# Mutating a minibinder against a PqqD family protein

The starting design was a 94-residue minibinder that laid its first strand alongside a strand of the target and rested its first helix on the neighbouring sheet surface. The target was the HPr-rel-A system PqqD family protein from Chitinimonas sp. BJB300. All structures and binding effects here were computed, and none was measured.

Target sequence: MPLNVAMHQALWFTHSSFPLEIRSFDEDCLVFHPGAGDTFVLDAFSGFLLSLLSPAAQDGVQLTSLVAAGLGVAIDQSLHDQVDGCLSDLYGLGLIECDTQ

Starting binder: QKYKVNIINTSSSKNIVKALIKILEFQLELYPDAKDATVEIYIPNEYYEAFEIVLRNFGIKYEPDSDSGVYKDGDEFVIEIPFKSLEELIKLVQ

Structure prediction before any mutation:
């Protein structure tokens, strides 16, 4: 887990060996973790965040900016908190990794 | 071999059976050995409606004191079912 506010922003990324398989389904997202065969049913926001990490590693500030642009919403602390919470949840599930810079 | 299906968030508990169907199809596409595996479905306690819908649609009876493949584990309900059994049950629901 990334440390709290005393740390530089972690660099988030998906597994390099086998990309996650991500499929939209209604208002949910189905994510398959290669190798383990585990499947996750996530909400659309989590799926969107994963899609932004698929092509390139991003830090939380970059991700929040990309999410704001993609959803057409303002960048504010609430959005930062939502992105940070989602990243923490996805990390705990083993779907993303982080590298502290 | 065990394949885990983790319900983390869902916008519609009523569509969970359809989601399981899509998962089954996708798992066979990616993992040919899935057909010989046990599937473990994890549903958080706060999504008890989704759990009840799965039980009702698949004709599974939840008895907390039994050693069936359906039980509560901490903050989650767990359904353990062979992939072939799940596939057959999904066909009957369709």
């Amino acid at each position: 887990m990334p440390l709290n506010v005393a740390m530089h922003q972690a660099l988030w990324f998906t597994h390099s060996s086998f990309p996650l398989e991500i499929r939209s389904f209604d208002e949910d997202c189905l994510v398959f973790h290669p190798g383990a065969g585990d499947t996750f049913v996530l909400d659309a926001f989590s799926g969107f965040l994963l899609s932004l990490l698929s092509p390139a590693a991003q830090d939380g500030v970059q991700l929040t900016s990309l999410v704001a642009a993609g959803l057409g919403v303002a960048i504010d602390q609430s959005l930062h908190d939502q992105v940070d919470g989602c990243l923490s949840d996805l990390y705990g599930l083993g779907l993303i990794e982080c590298d502290t810079q | 071999q065990k394949y885990k299906v983790n319900i983390i968030n869902t916008s519609s508990s009523k569509n969970i059976v359809k989601a399981l169907i899509k998962i089954l199809e996708f798992q066979l596409e990616l993992y040919p050995d899935a057909k010989d595996a046990t599937v473990e479905i994890y549903i958080p306690n706060e999504y008890y409606e989704a759990f009840e819908i799965v039980l009702r649609n698949f004709g599974i009876k939840y008895e907390p004191d039994s050693d069936s493949g359906v039980y509560k584990d901490g903050d989650e309900f767990v359904i353990e079912i062979p992939f072939k059994s799940l596939e057959e049950l999904i066909k009957l629901v369709q």

Binder K4, N6, I8 and N9 made backbone hydrogen bonds along target T39 and V41, and binder T10 and S11 hydrogen-bonded to target D28. From the helix, K18, A19 and K22 gathered around target F25, while F26, Q27 and L30 covered target F32. Each mutant was built on and compared with the template, meaning the best design at that point. Residues belong to the binder unless marked as the target's.

## N9R, I23K and F26D

This mutant was predicted to bind far more loosely than the template. N9 had touched target L42 and D43, I23 had met target L30 and T39, and F26 had lain against target E21, R23 and F32. No reliable pose emerged, so the new contacts were unknown. Putting charges where the helix had offered hydrophobic side chains was a likely cost.

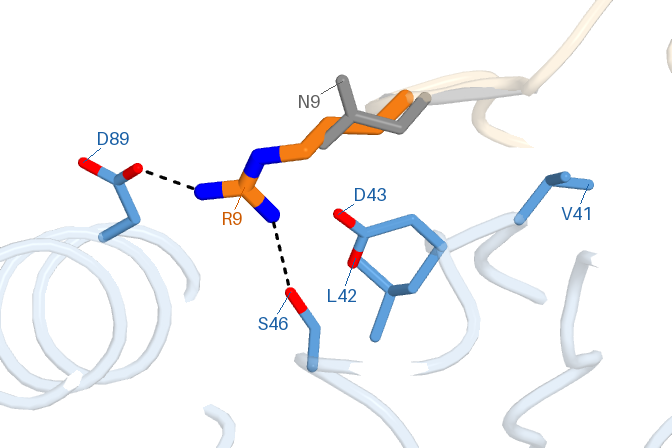
N9R near target V41, L42 and D43, with the old side chain gray, the new one orange and target residues blue. These views use one predicted model apiece and draw its polar contacts as dashes; the text follows the consensus of the predictions, so the two can differ.

## S11D and F26Q

Predicted binding fell sharply after these mutations, and the binder could not be placed with confidence. S11 had hydrogen-bonded to target D28, which an aspartate might repel. F26Q also removed the aromatic ring beside target F32. Either change could have been responsible.

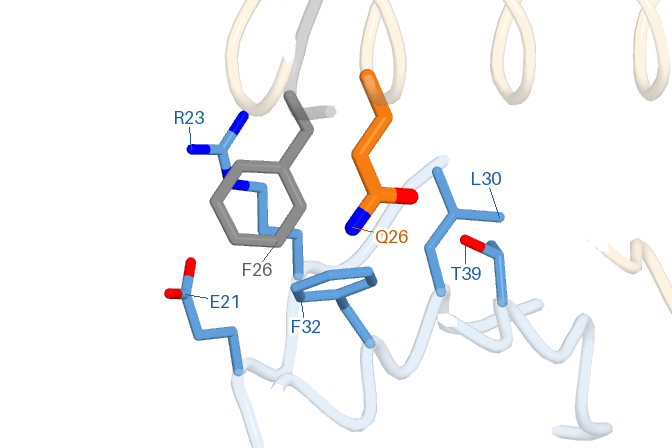
F26Q with target E21, R23, L30, F32 and T39.

## N6I, S11G and S12P

These mutations were expected to leave the binder less able to bind. I6 kept the backbone pairing and touched target D38 and F40, but G11 lost the hydrogen bonds to target D28, and K4 lost its backbone bond to target T39. P12, like the serine before it, made no lasting contact. Adjacent glycine and proline may have changed the loop's preferred shape.

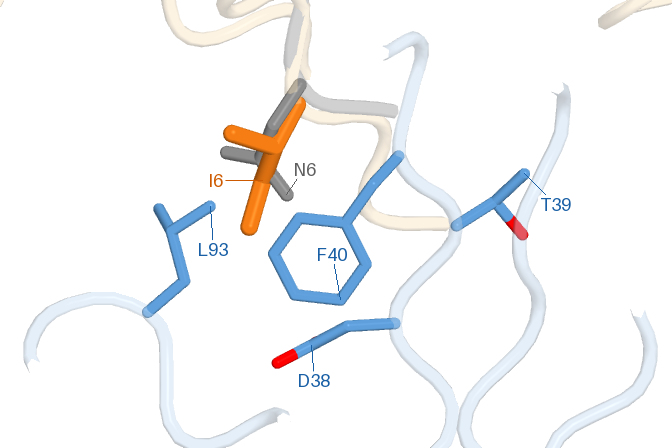
N6I with target D38, T39, F40 and L93.

## G69Y and I79L

With this pair applied, modelled binding strengthened, and the mutant became the template. Neither position touched the target steadily before or after, so direct contacts did not explain the gain. Elsewhere, V5 met target T39, I23 met target V41, and K18 formed a salt bridge with target D26, while Y3, K4 and S11 gave up some contact. A subtle adjustment of the binder's own fold was one possibility.

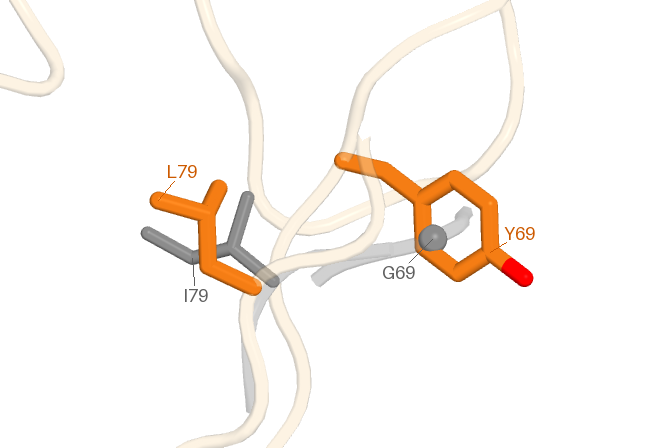
G69Y and I79L, with the old binder laid onto the new pose and no target residue close enough to draw.

## I8M, S11K and Y31V

Computed affinity declined steeply relative to the template, and no dependable pose was found. I8 had nestled against target F40, L42 and L93, S11 had sat by target E27 and D28, and Y31 had touched target F32. A flexible methionine and a much smaller valine may have loosened separate hydrophobic patches, though the lysine's part could not be separated out.

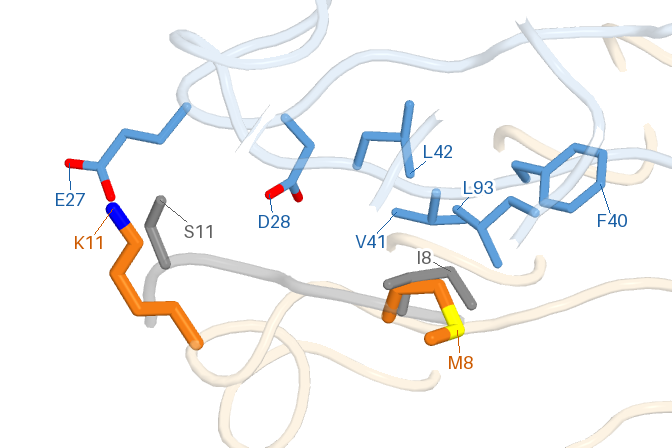
I8M and S11K with target E27, D28, F40, L42 and L93.

## I8R, T10P and E76H

With these in place, the binder plausibly bound worse, going by the prediction. R8 kept the backbone bond to target V41 and still reached target L42 and L93, but no longer target F40. Proline, which has neither a hydroxyl nor a backbone NH, lost T10's hydrogen bond to target D28. Position 76 stayed out of contact. The lost bond or the charge beside the leucines could have accounted for the decline.

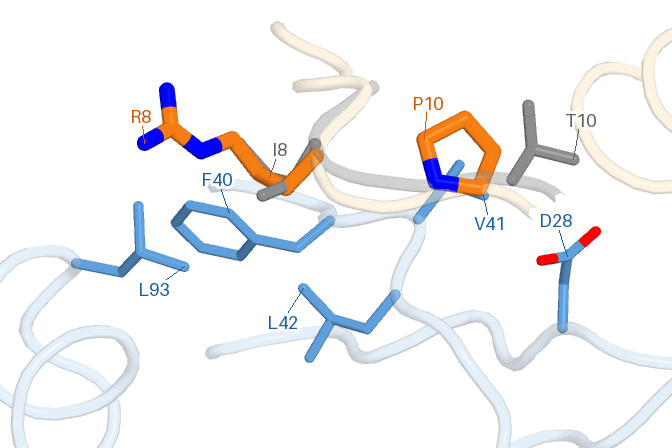
I8R and T10P with target D28, F40, V41, L42 and L93.

## F26V, E29Y and L30A

The prediction was for a far looser binder than the template. V26 still touched target R23 and F32 but fell short of target L30 and T39. A30 no longer reached target F32, and Y29 gave up the salt bridge to target R23. The helix had probably lost both hydrophobic coverage and a useful charge pairing.

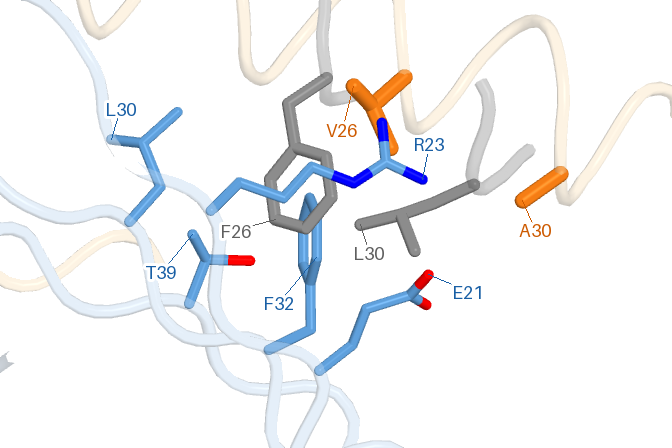
F26V and L30A with target E21, R23, L30, F32 and T39.

## Q27R, E29F and L30V

Modelled binding was greatly reduced, with no trustworthy pose to inspect. In the template, Q27 had hydrogen-bonded to target T39, E29 had paired with target R23, and L30 had leaned on target F32. Removing an acid and adding an arginine may have made the helix a poor match for target R23. Valine also favors helices less than leucine does.

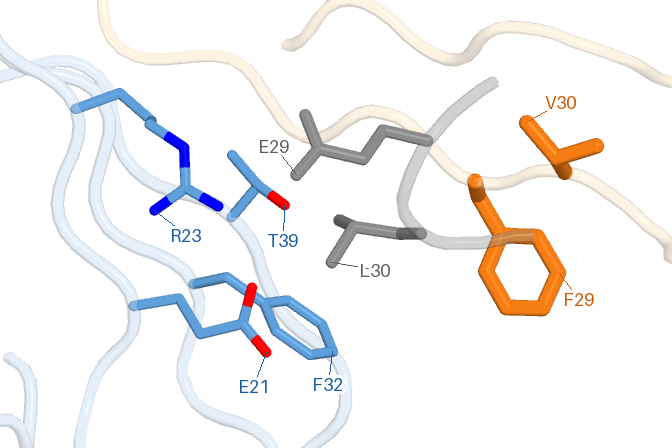
L30V and E29F laid onto the earlier design's pose, with target E21, R23, F32 and T39.

## K4E, F26Y and E29Q

This mutant was predicted to be less able to bind. E4 kept its backbone bond to target T39 but brought a negative charge close to target D38. Q29 replaced the salt bridge to target R23 with a hydrogen bond, while Y26 touched the same residues as phenylalanine had. Poorer electrostatics seemed the simplest explanation, although a cost from the added hydroxyl remained possible.

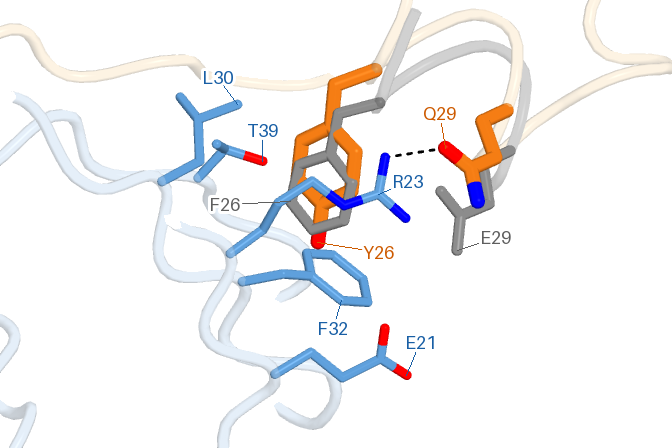
F26Y and E29Q with target E21, R23, L30, F32 and T39.

## N6Y, I8W and K18R

Once these were applied, the predicted hold on the target strengthened, and all three were carried forward. Y6 lost asparagine's side-chain bond to target T39 but kept the strand pairing and lay against target D38 and F40. W8 traded target F40 for target D89 while retaining target L42 and L93. R18 preserved the salt bridge to target D26 and also pressed against that residue. The larger side chains probably covered more surface, but none could be credited alone.

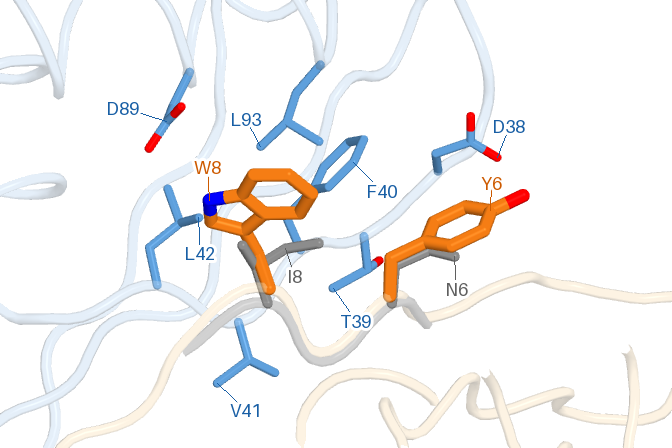
N6Y and I8W with target D38, F40, L42, D89 and L93.

## N15R, K22R and A50K

In silico, affinity dropped far below the template's. The new contacts looked favorable and did not explain this. R15 formed salt bridges with target E27 and D28 where asparagine had made no steady contact, R22 added target L30 to its contact with target F25, and position 50 stayed off the interface. The visible losses were modest: S11 eased away from target E27, and R18 sat less closely against target D26.

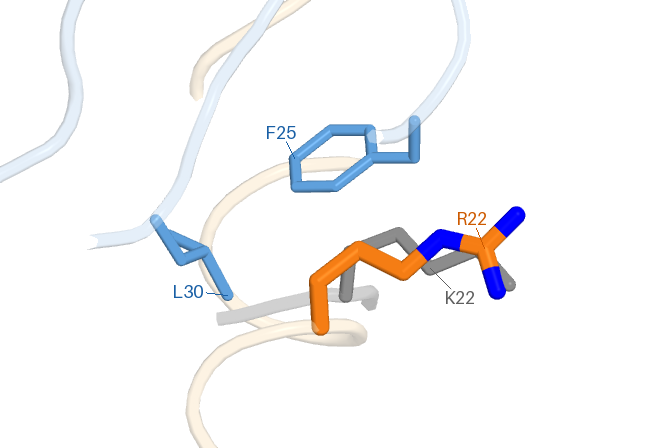
K22R with target F25 and L30.

## I7V, Q27E and L30F

With this set in place, the binder was expected to bind much worse, and its pose was uncertain. I7 had touched target V41, Q27 had bonded to target T39, and L30 had met target F32. Possible causes included a shorter side chain on the strand, a partly buried charge at 27 and crowding at 30.

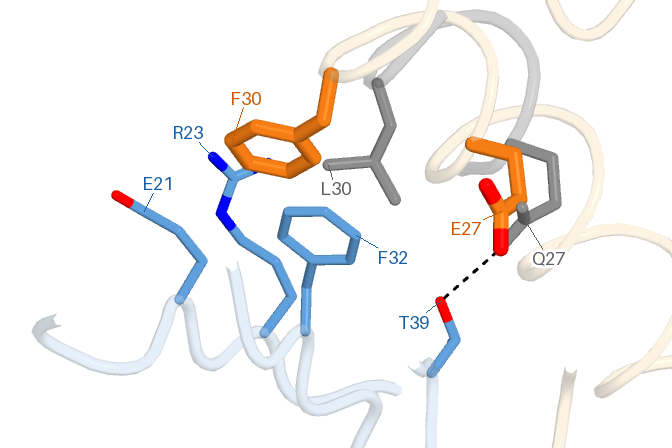
L30F and Q27E with target E21, R23, F32 and T39.

## S12L, K22M and L30M

This mutant was modelled as much looser than the template. S12 had by then acquired a hydrogen bond to target D28, which leucine only grazed. M22 stayed on target F25, and M30 touched target E21 as well as target F32. N9 lost its backbone bond to target V41. Disturbing the strand end and loop may have outweighed gains such as a salt bridge from K14 to target E27.

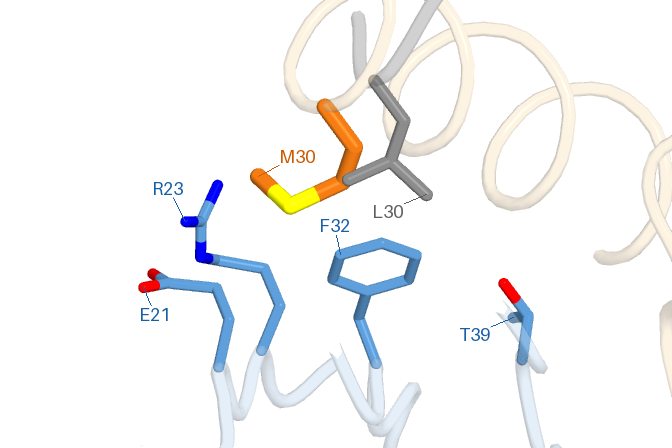
L30M with target E21, R23, F32 and T39.

## S12R and L30K

Predicted binding was reduced after this pair. R12 rested against target E27 instead of hydrogen-bonding to target D28. K30 still touched target F32 and gained a salt bridge with target E21, but it also approached the positive target R23. That repulsion, or the lost loop bond, may have cost more than the new bridge returned.

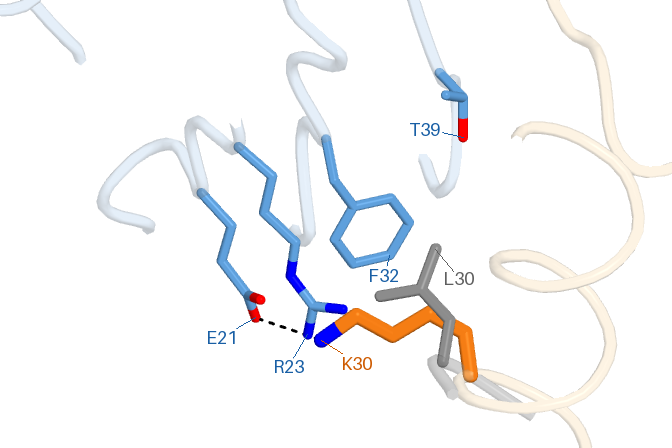
L30K with target E21, R23, F32 and T39.

## K4Q, Q27H and E29Y

These mutations were predicted to leave the binder far less able to bind. Q4 and H27 both kept their hydrogen bonds to target T39, while Y29 offered target R23 a hydrogen bond in place of a salt bridge. S11 slipped off target E27, and A19 off target F25. Every mutant that replaced E29 fared worse, suggesting that its charge mattered, although it was never changed alone.

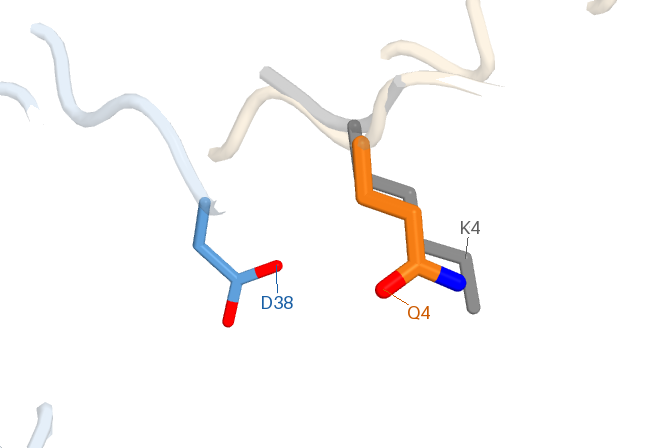
K4Q beside target D38.

## N9A, S12N and K22R

With these applied, computed binding weakened greatly. N9 had bonded to the backbone of target V41 and D43, whereas alanine hardly reached target V41. N12 lost the bond to target D28, and R22 touched target F25 and L30. The pose also moved: W8 now paired with target T39 and T10 with target V41, while K4, V5 and Y6 lost contacts. The strand appeared to have slipped out of its earlier register, perhaps because N9 had helped to fix it.

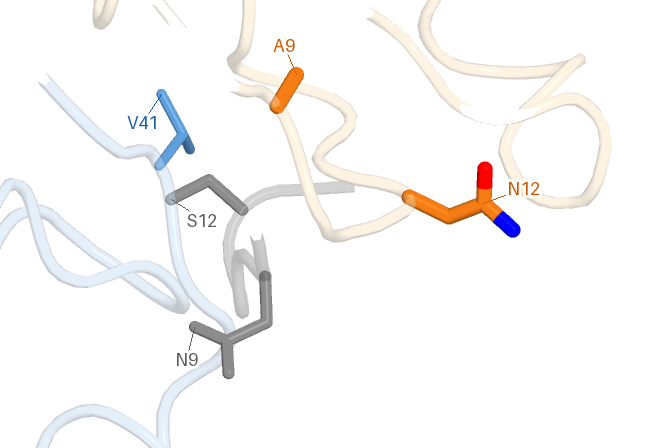
N9A and S12N near target V41, with the old binder laid onto the new pose.

## K4R, W8Y and A19L

Computed affinity improved over the template, and these mutations were kept. R4 retained its backbone pairing and added a salt bridge to target D38 and a hydrogen bond to the backbone of target A36. Y8 preserved tryptophan's contacts and hydrogen-bonded to target D89. L19 reached target V41 as well as target F25, and both F26 and L30 gained contact with target E21. Each mutation added an interaction, so the benefit may have been shared.

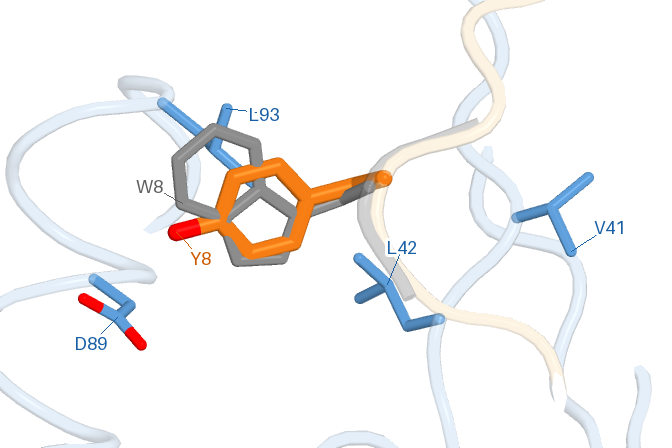
W8Y with target V41, L42, D89 and L93.

## The resulting design

That mutant was the best overall, carrying K4R, N6Y, I8Y, K18R, A19L, G69Y and I79L relative to the start. It was predicted to bind far better than the starting design, with a confidently modelled interface.

Final binder: QKYRVYIYNTSSSKNIVRLLIKILEFQLELYPDAKDATVEIYIPNEYYEAFEIVLRNFGIKYEPDSDSYVYKDGDEFVLEIPFKSLEELIKLVQ

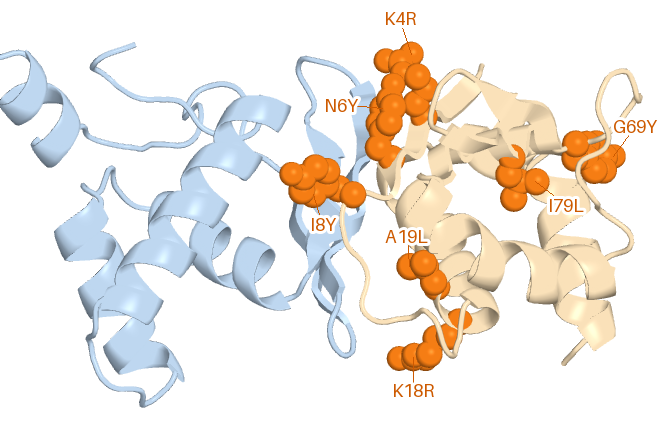
The whole final complex, with the target pale blue, the binder pale orange and side chains that differ from the start as orange spheres.

## What this target wanted from a binder

The predictions favored backbone pairing from binder positions 4 to 9 with target T39 and V41. Since mutations always came in groups, the side-chain preferences were inferences: a positive residue at 4 for target D38, an aromatic at 6 over target F40, and a ring at 8 that covered target L42 and L93 and could hydrogen-bond to target D89. Beyond these, they favored asparagine at 9 and small hydroxyl side chains at 10 to 12 around target D28.

On the helix, they favored a positive residue at 18 for target D26, hydrophobic residues at 19 and 23 over the patch formed by target F25 and V41, and phenylalanine at 26 with leucine at 30 against target F32. Glutamine at 27 suited target T39, and glutamate at 29 suited target R23.

The changes to avoid, by the same predictions, were acids beside target D28 or D38, proline in the contact loop, loss of the charge at 29, and smaller or polar replacements at 26 and 30. Even methionine or phenylalanine at 30, and every replacement of K22, appeared only in poorer mutants, and extra salt bridges were no guarantee of better predicted binding.